# Nanobody variants against a DUF493 domain-containing protein from Bdellovibrionales

Target sequence: MRGSMLKDEELATLKKLLETQYQWPCRYLFKFIVPHNQVPKVKALFPGEDIQLKASRNGNYVGLTVNIHLESADVVIAIYQKASQIKGLISL

Starting nanobody, numbered sequentially: QVQLQESGGGLVQAGGSLRLSCAASGRTFDIFAMGWFRQAPGKEREFVATIVWKNGFLYYTDSVKGRFTISRDNAKNTVYLQMNSLKPDDTAVYYCAAKDEEEVAIFNEESFQYWGQGTQVTVSS

This is the structural model for those sequences.
């Protein structure tokens, strides 16, 4: 699962959550954890956005937080699908 | 601030199934992930599976993929671990664990702040 495409089951669960718990458009908070060397790939998903970075205790991993205004649940899902291709990425 | 209560462990033959449950109470709005670890005799506690609360994403250790399924019931603040096709190597104490957002870490023991008491799973050949 890690570093691979999201399964259909996970996407369906996510879409239901996003459509029932949010009113779109709205601000959405992404939180990712990646190996240090994958930070540029995550930044590329959010051109022009402020990204808060927090290193792990040992520095091998970086937490990234992005608060971004998005038009729909489908845009959130598209971002998660692109993010899932990044090796070692965890979405929180 | 979060209390975890496990149930569902026991003795089962190889090839069999068990379903573990973990109910969370207290300040459950702080939870970002809940899941399961296990500790086999003479071994360190290892990650098994987690579900991220906000987005529903599932993460598994490689040895259980395709056999174990983690799920949740939001109304009951409960996670489940459905364990199918059990092998003797799955014998362990299984611990429910919960993670808040205060630490940047992968899904390892140190990144989880709240723990259940553990439930024994024994798989006989």

Every structure and binding outcome here is computed rather than measured.

## L58I, V104T and F107L

Problem: The starting binder is our reference. Its Leu58 grazes target Met1 and Glu10, Val104 rests on Ile33, Gly63 and their neighbours, and Phe107 on Ile90 and Leu92. Do these mutations change its predicted hold?

Solution: Yes, it loses hold. No reliable pose emerges, so the mutations cannot be judged separately.

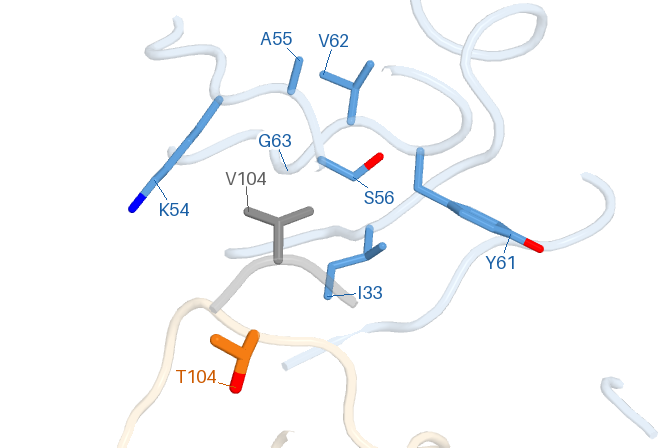
V104T near target Ile33 and Gly63, with the old side chain gray, the new orange and target residues blue. Each close-up shows one of several predicted models, with close polar atoms joined by dashes; the text goes by what most predictions agree on, which may be fewer bonds.

## L58P and V104E

Problem: Binder Leu58 in CDR2 skims target Met1 and Glu10, while Val104 in CDR3 lies on the strands around Ile33. Are these mutations predicted to be harmful or helpful?

Solution: Helpful, apparently, and this becomes the reference. Pro58 meets target Glu10, and Glu104 keeps the Ile33 contact. Proline may stiffen CDR2, and glutamate may suit the nearby target lysines.

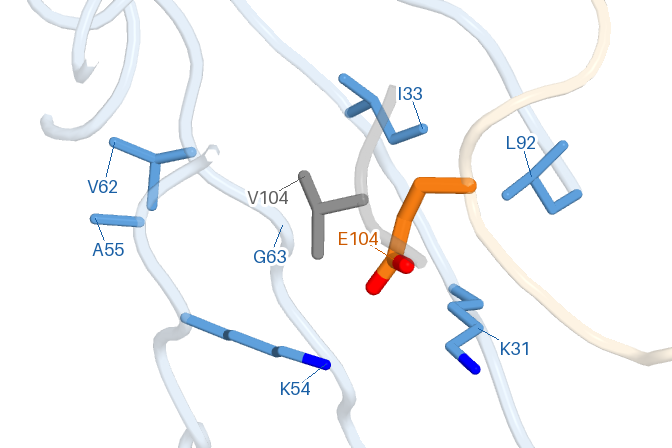
V104E near target Lys31, Ile33 and Lys54.

## P58I, Y59R and E102D

Problem: Binder Pro58 touches target Glu10, Tyr59 contacts Gly3 and Ile90 and hydrogen-bonds to Ser91's backbone, and Glu102 pairs with Lys31. Does this variant improve predicted binding?

Solution: No, it makes binding far worse, with no dependable pose. Replacing the ring against target Ile90 with a charge is one possible cause.

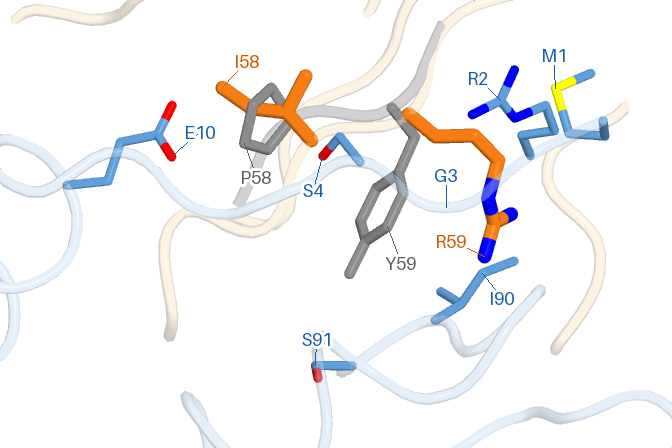
Y59R and P58I laid onto the earlier pose, near target Glu10, Ile90 and Ser91.

## F107V

Problem: Binder Phe107 in CDR3 leans on target Ile90. Is the modelled interaction likely to be reinforced by valine?

Solution: No, likely undermined. Val107 only brushes target Met1 and Ile90, so it is probably too short to replace the ring.

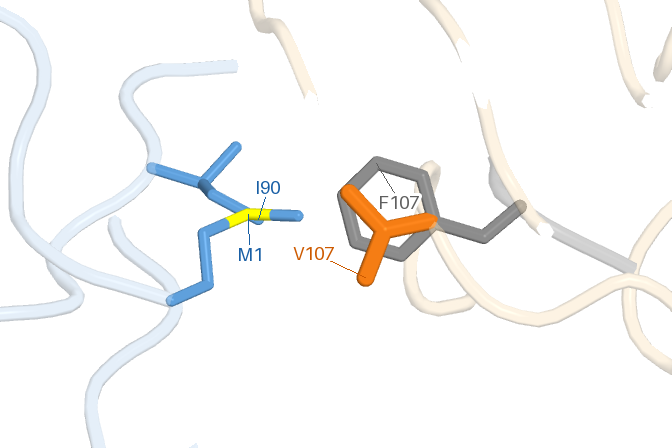
F107V beside target Met1 and Ile90.

## F32Y, N55D and F57N

Problem: Binder Phe32 touches target Leu92, Asn55 contacts Leu14 and Ser91's backbone, and Phe57 sits among Leu6, Leu14, Tyr80 and Ser91. Would these mutations help or hurt predicted binding?

Solution: Hurt, badly, leaving no credible pose. Polar side chains at 55 and 57 plausibly cannot replace the hydrophobic packing that Phe57 provides.

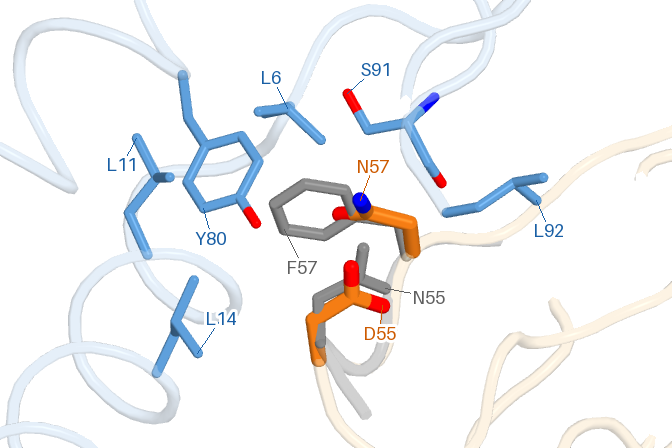
F57N and N55D laid onto the earlier pose, near target Leu6, Leu14 and Tyr80.

## G56L

Problem: Binder Gly56 in CDR2 has no stable target contact. What does leucine do to predicted affinity?

Solution: Raises it, giving a new reference. Leu56 reaches Thr13, Leu14 and Leu17 on a target helix, and binder Asn55 gains Tyr80. Covering this hydrophobic surface probably outweighs the contacts lost by binder Phe57, Pro58 and Lys65.

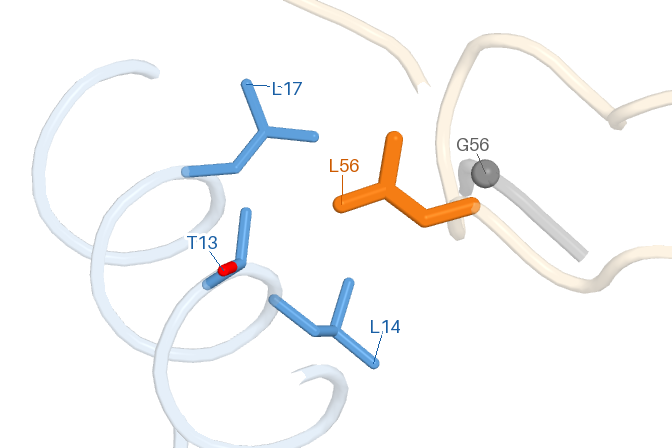
G56L beside target Thr13, Leu14 and Leu17.

## W53Y, N55R and L56N

Problem: Binder Trp53 grazes target Leu17, Asn55 touches Tyr80, and Leu56 covers Thr13, Leu14 and Leu17. With these mutations, does the modelled binder hold on differently?

Solution: Yes, it loses much of its hold. In a shifted pose, Arg55 hydrogen-bonds to target Tyr28, Tyr80 and nearby backbone, but Tyr53 and Asn56 make no lasting contact. The new bonds apparently cannot repay the lost packing and binder Lys54's broken bond to target Leu29.

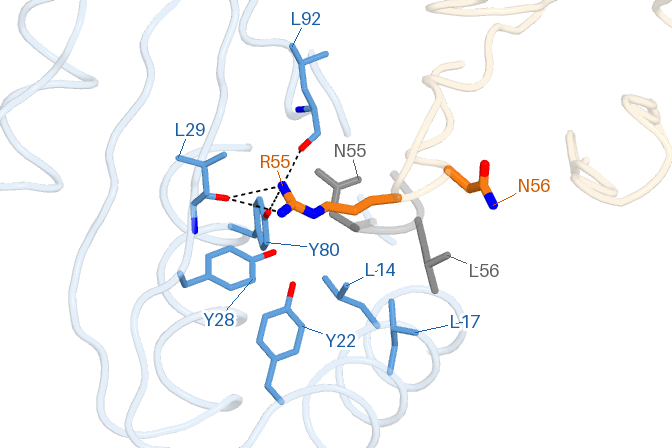
N55R and L56N near target Leu14, Leu17, Tyr28 and Tyr80.

## K54I and F57I

Problem: Binder Lys54 hydrogen-bonds to target Leu29's backbone, and Phe57 lies against Leu6, Tyr80 and Ser91. Are two isoleucines predicted to be harmful or helpful?

Solution: Very harmful, apparently, and the pose becomes uncertain. Isoleucine offers neither lysine's hydrogen-bonding tip nor phenylalanine's broad face, and either loss could matter.

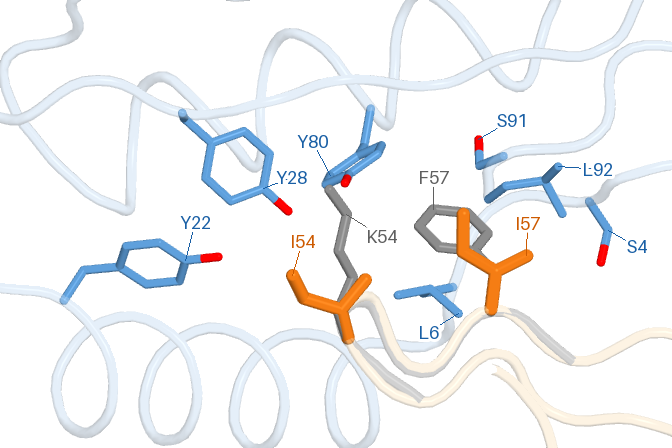
F57I and K54I laid onto the earlier pose, near target Leu6, Tyr28 and Tyr80.

## F32Y and F107Y

Problem: Binder Phe32 in CDR1 contacts target Leu92, and Phe107 contacts Met1 and Ile90. Does adding a hydroxyl to each improve predicted binding?

Solution: No, it makes binding worse. The tyrosines retain target Leu92 and Ile90, but Met1 is lost. So small a change does not clearly explain the result.

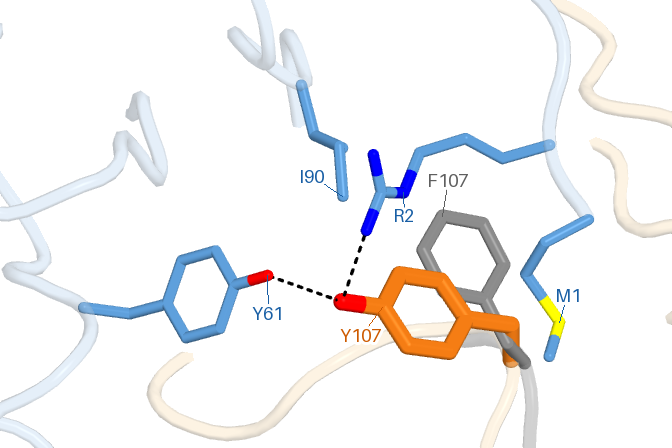
F107Y near target Met1, Tyr61 and Ile90.

## F32Y and E102D

Problem: Binder Phe32 rests on target Leu92, and Glu102 forms a salt bridge with Lys31. Are these mutations likely to reinforce the modelled interaction?

Solution: No, it is likely left as is, and the reference stays. Both contacts survive, as suits substitutions that preserve the ring and the charge.

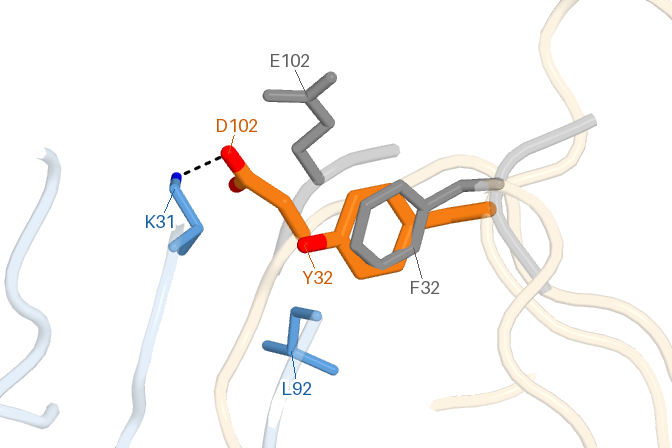
E102D and F32Y beside target Lys31 and Leu92.

## N55A and E102M

Problem: Binder Asn55 touches target Tyr80, and Glu102 pairs with Lys31. Would these nonpolar replacements help or hurt predicted binding?

Solution: Hurt, considerably. The pose shifts, with Ala55 skimming target Ile90 to Leu92 and Met102 lying on Ile33, Ser56 and Tyr61. The bonds to target Lys31 and Leu29 vanish, suggesting that they help position the binder.

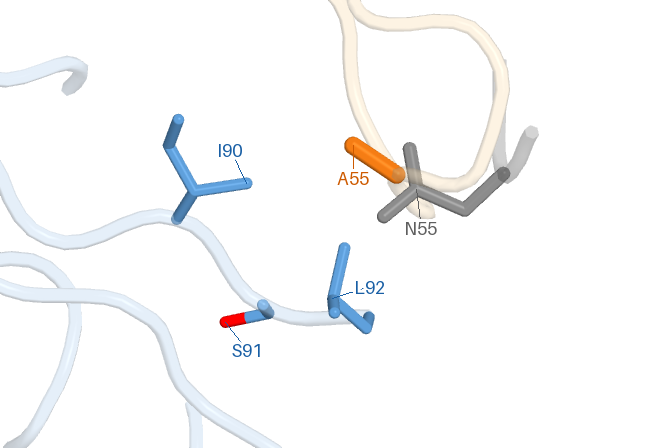
N55A near target Ile90, Ser91 and Leu92, with the old binder laid onto the new pose.

## L56G and E103S

Problem: Binder Leu56 covers target Thr13, Leu14 and Leu17, while Glu103 only grazes Leu92. What do these mutations do to predicted affinity?

Solution: They reduce it sharply. Gly56 leaves the helix uncovered, and Ser103 still just grazes target Leu92. Given the G56L result, the missing leucine is the likelier cause.

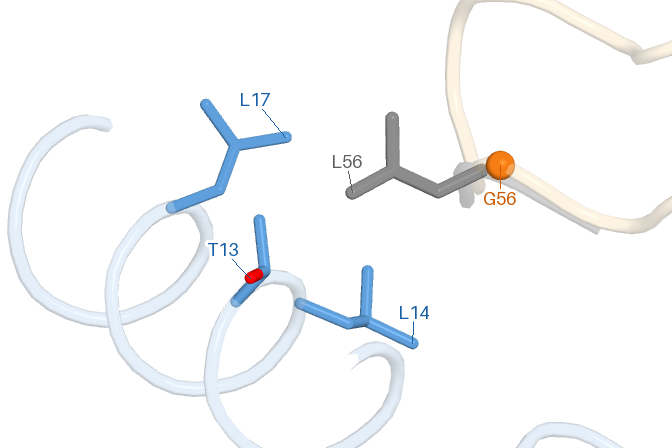
L56G beside target Thr13, Leu14 and Leu17.

## A105E, F107Y and F112Y

Problem: In the binder's CDR3, Phe107 touches target Met1 and Ile90, while Ala105 and Phe112 make no steady contact. Do these mutations change the predicted hold?

Solution: Yes, it holds on better and becomes the reference. Glu105 reaches target Tyr61, Tyr107 keeps Ile90, and Tyr112 stays off the target. The pose shifts, costing Leu56 its contacts with target Thr13 and Leu14 but bringing Phe57 onto Leu14. Extra negative charge may suit this basic face, though no mutation is isolated.

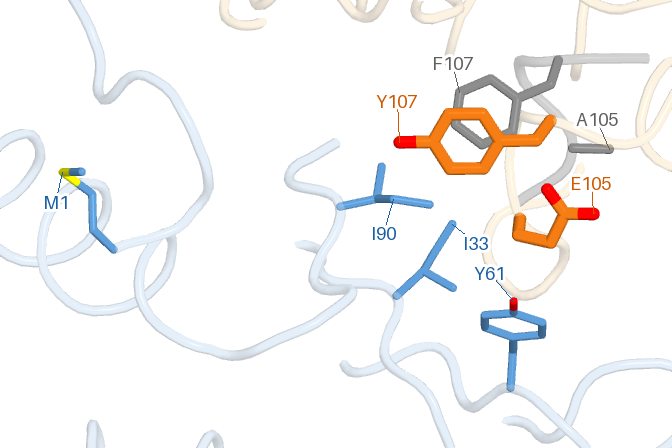
F107Y and A105E near target Tyr61 and Ile90.

## M34T and E102D

Problem: Binder Met34 in CDR1 has no regular target contact, and Glu102 pairs with target Lys31. Are these mutations predicted to be harmful or helpful?

Solution: Harmful, apparently. Thr34 stays off the target and Asp102 keeps the salt bridge. Several contacts elsewhere come and go, without revealing a clear cause.

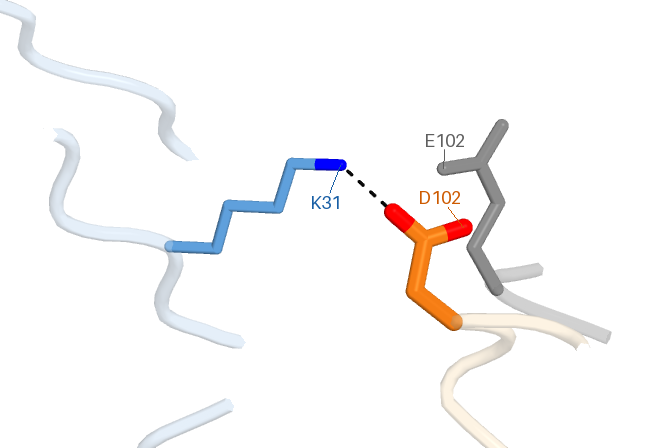
E102D beside target Lys31, with the old binder laid onto the new pose.

## E102D

Problem: Binder Glu102 is salt-bridged to target Lys31. Does shortening it to aspartate alone improve predicted binding?

Solution: No, it makes binding worse. The salt bridge persists, so the contacts do not explain the drop.

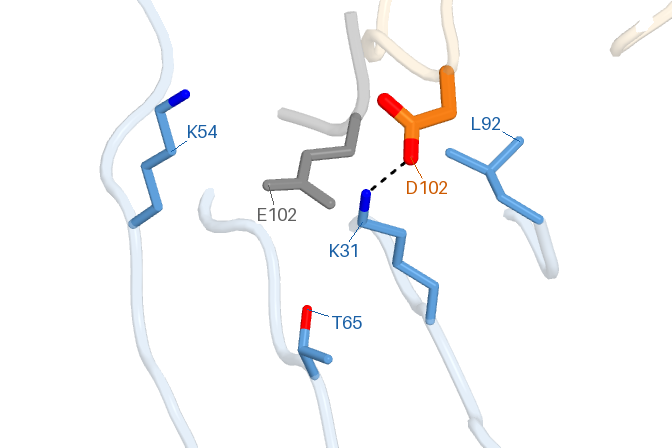
E102D near target Lys31 and Lys54.

## N108G

Problem: Binder Asn108 in CDR3 has no stable target contact. Is glycine likely to reinforce the modelled interaction?

Solution: No, it is likely undermined severely. Gly108 makes no steady contact either, but the pose shifts and binder Glu101 loses its salt bridge with target Arg57. The effect is probably indirect, through the loop's shape.

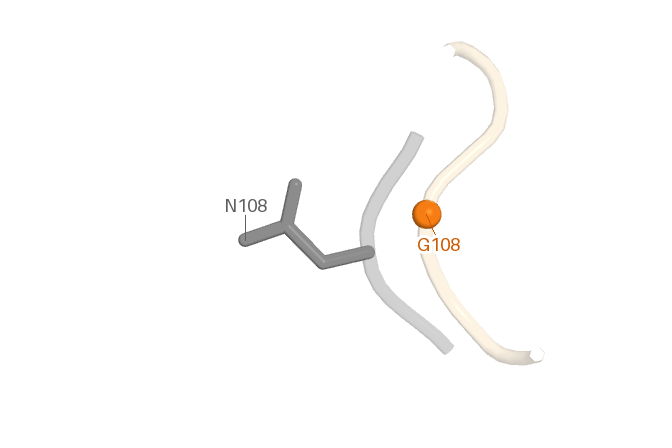
N108G, with no target residue close enough to draw.

## M34T, E102D and N108G

Problem: Binder Met34 and Asn108 lack steady target contacts, and Glu102 pairs with target Lys31. Would combining these mutations help or hurt predicted binding?

Solution: Help, and this becomes the reference. Asp102 keeps the salt bridge, while Thr34 and Gly108 stay off the target. Every subset tried on the same reference fared worse, so the mutations seem to depend on one another in a way the contacts do not explain.

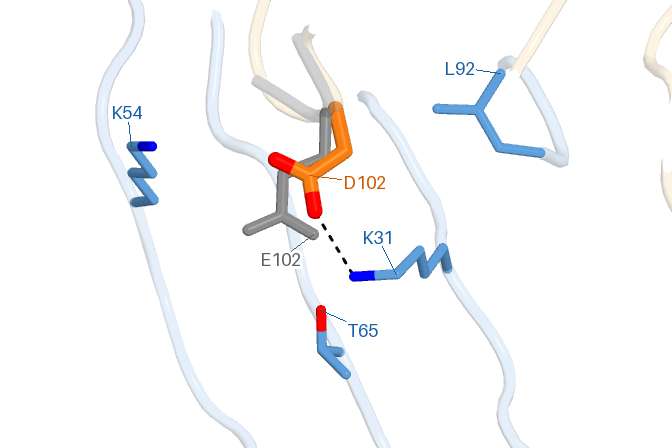
E102D near target Lys31 and Lys54.

## What the predictions favor

That last variant is the best overall, with a confidently modelled interface and far better predicted binding than the start. It carries M34T, G56L, L58P, E102D, V104E, A105E, F107Y, N108G and F112Y.

Final sequence: QVQLQESGGGLVQAGGSLRLSCAASGRTFDIFATGWFRQAPGKEREFVATIVWKNLFPYYTDSVKGRFTISRDNAKNTVYLQMNSLKPDDTAVYYCAAKDEDEEEIYGEESYQYWGQGTQVTVSS

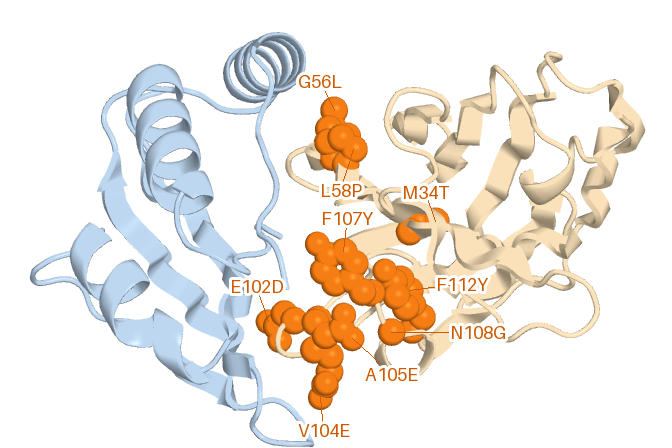
The final complex, with the target pale blue, the binder pale orange and mutated side chains as orange spheres.

The predictions favor hydrophobic side chains in CDR2: Phe57 against target Leu6, Leu14 and Tyr80, Leu56 against Leu17, and Tyr59 against Ile90. Around them, binder Lys54 hydrogen-bonds to the backbone of target Leu29, and Asn55 and Tyr59 to that of Ser91. Binder Phe32 and Val52 cover target Leu92, and Pro58 meets Glu10.

In CDR3, they favor acids facing the target's basic residues. Binder Glu101 and Glu104 pair with target Arg57, Asp102 with Lys31, and Glu103 with Lys54. Alongside, binder Glu105 rests on target Tyr61, Ile106 on Ile90, and an aromatic ring at 107 on Met1.

The predictions argue against shrinking binder residue 107 and, less directly, against replacing Lys54, Asn55, Leu56, Phe57 or Tyr59, or removing the charge at 102. They favor E102D and N108G together with M34T, but neither on its own.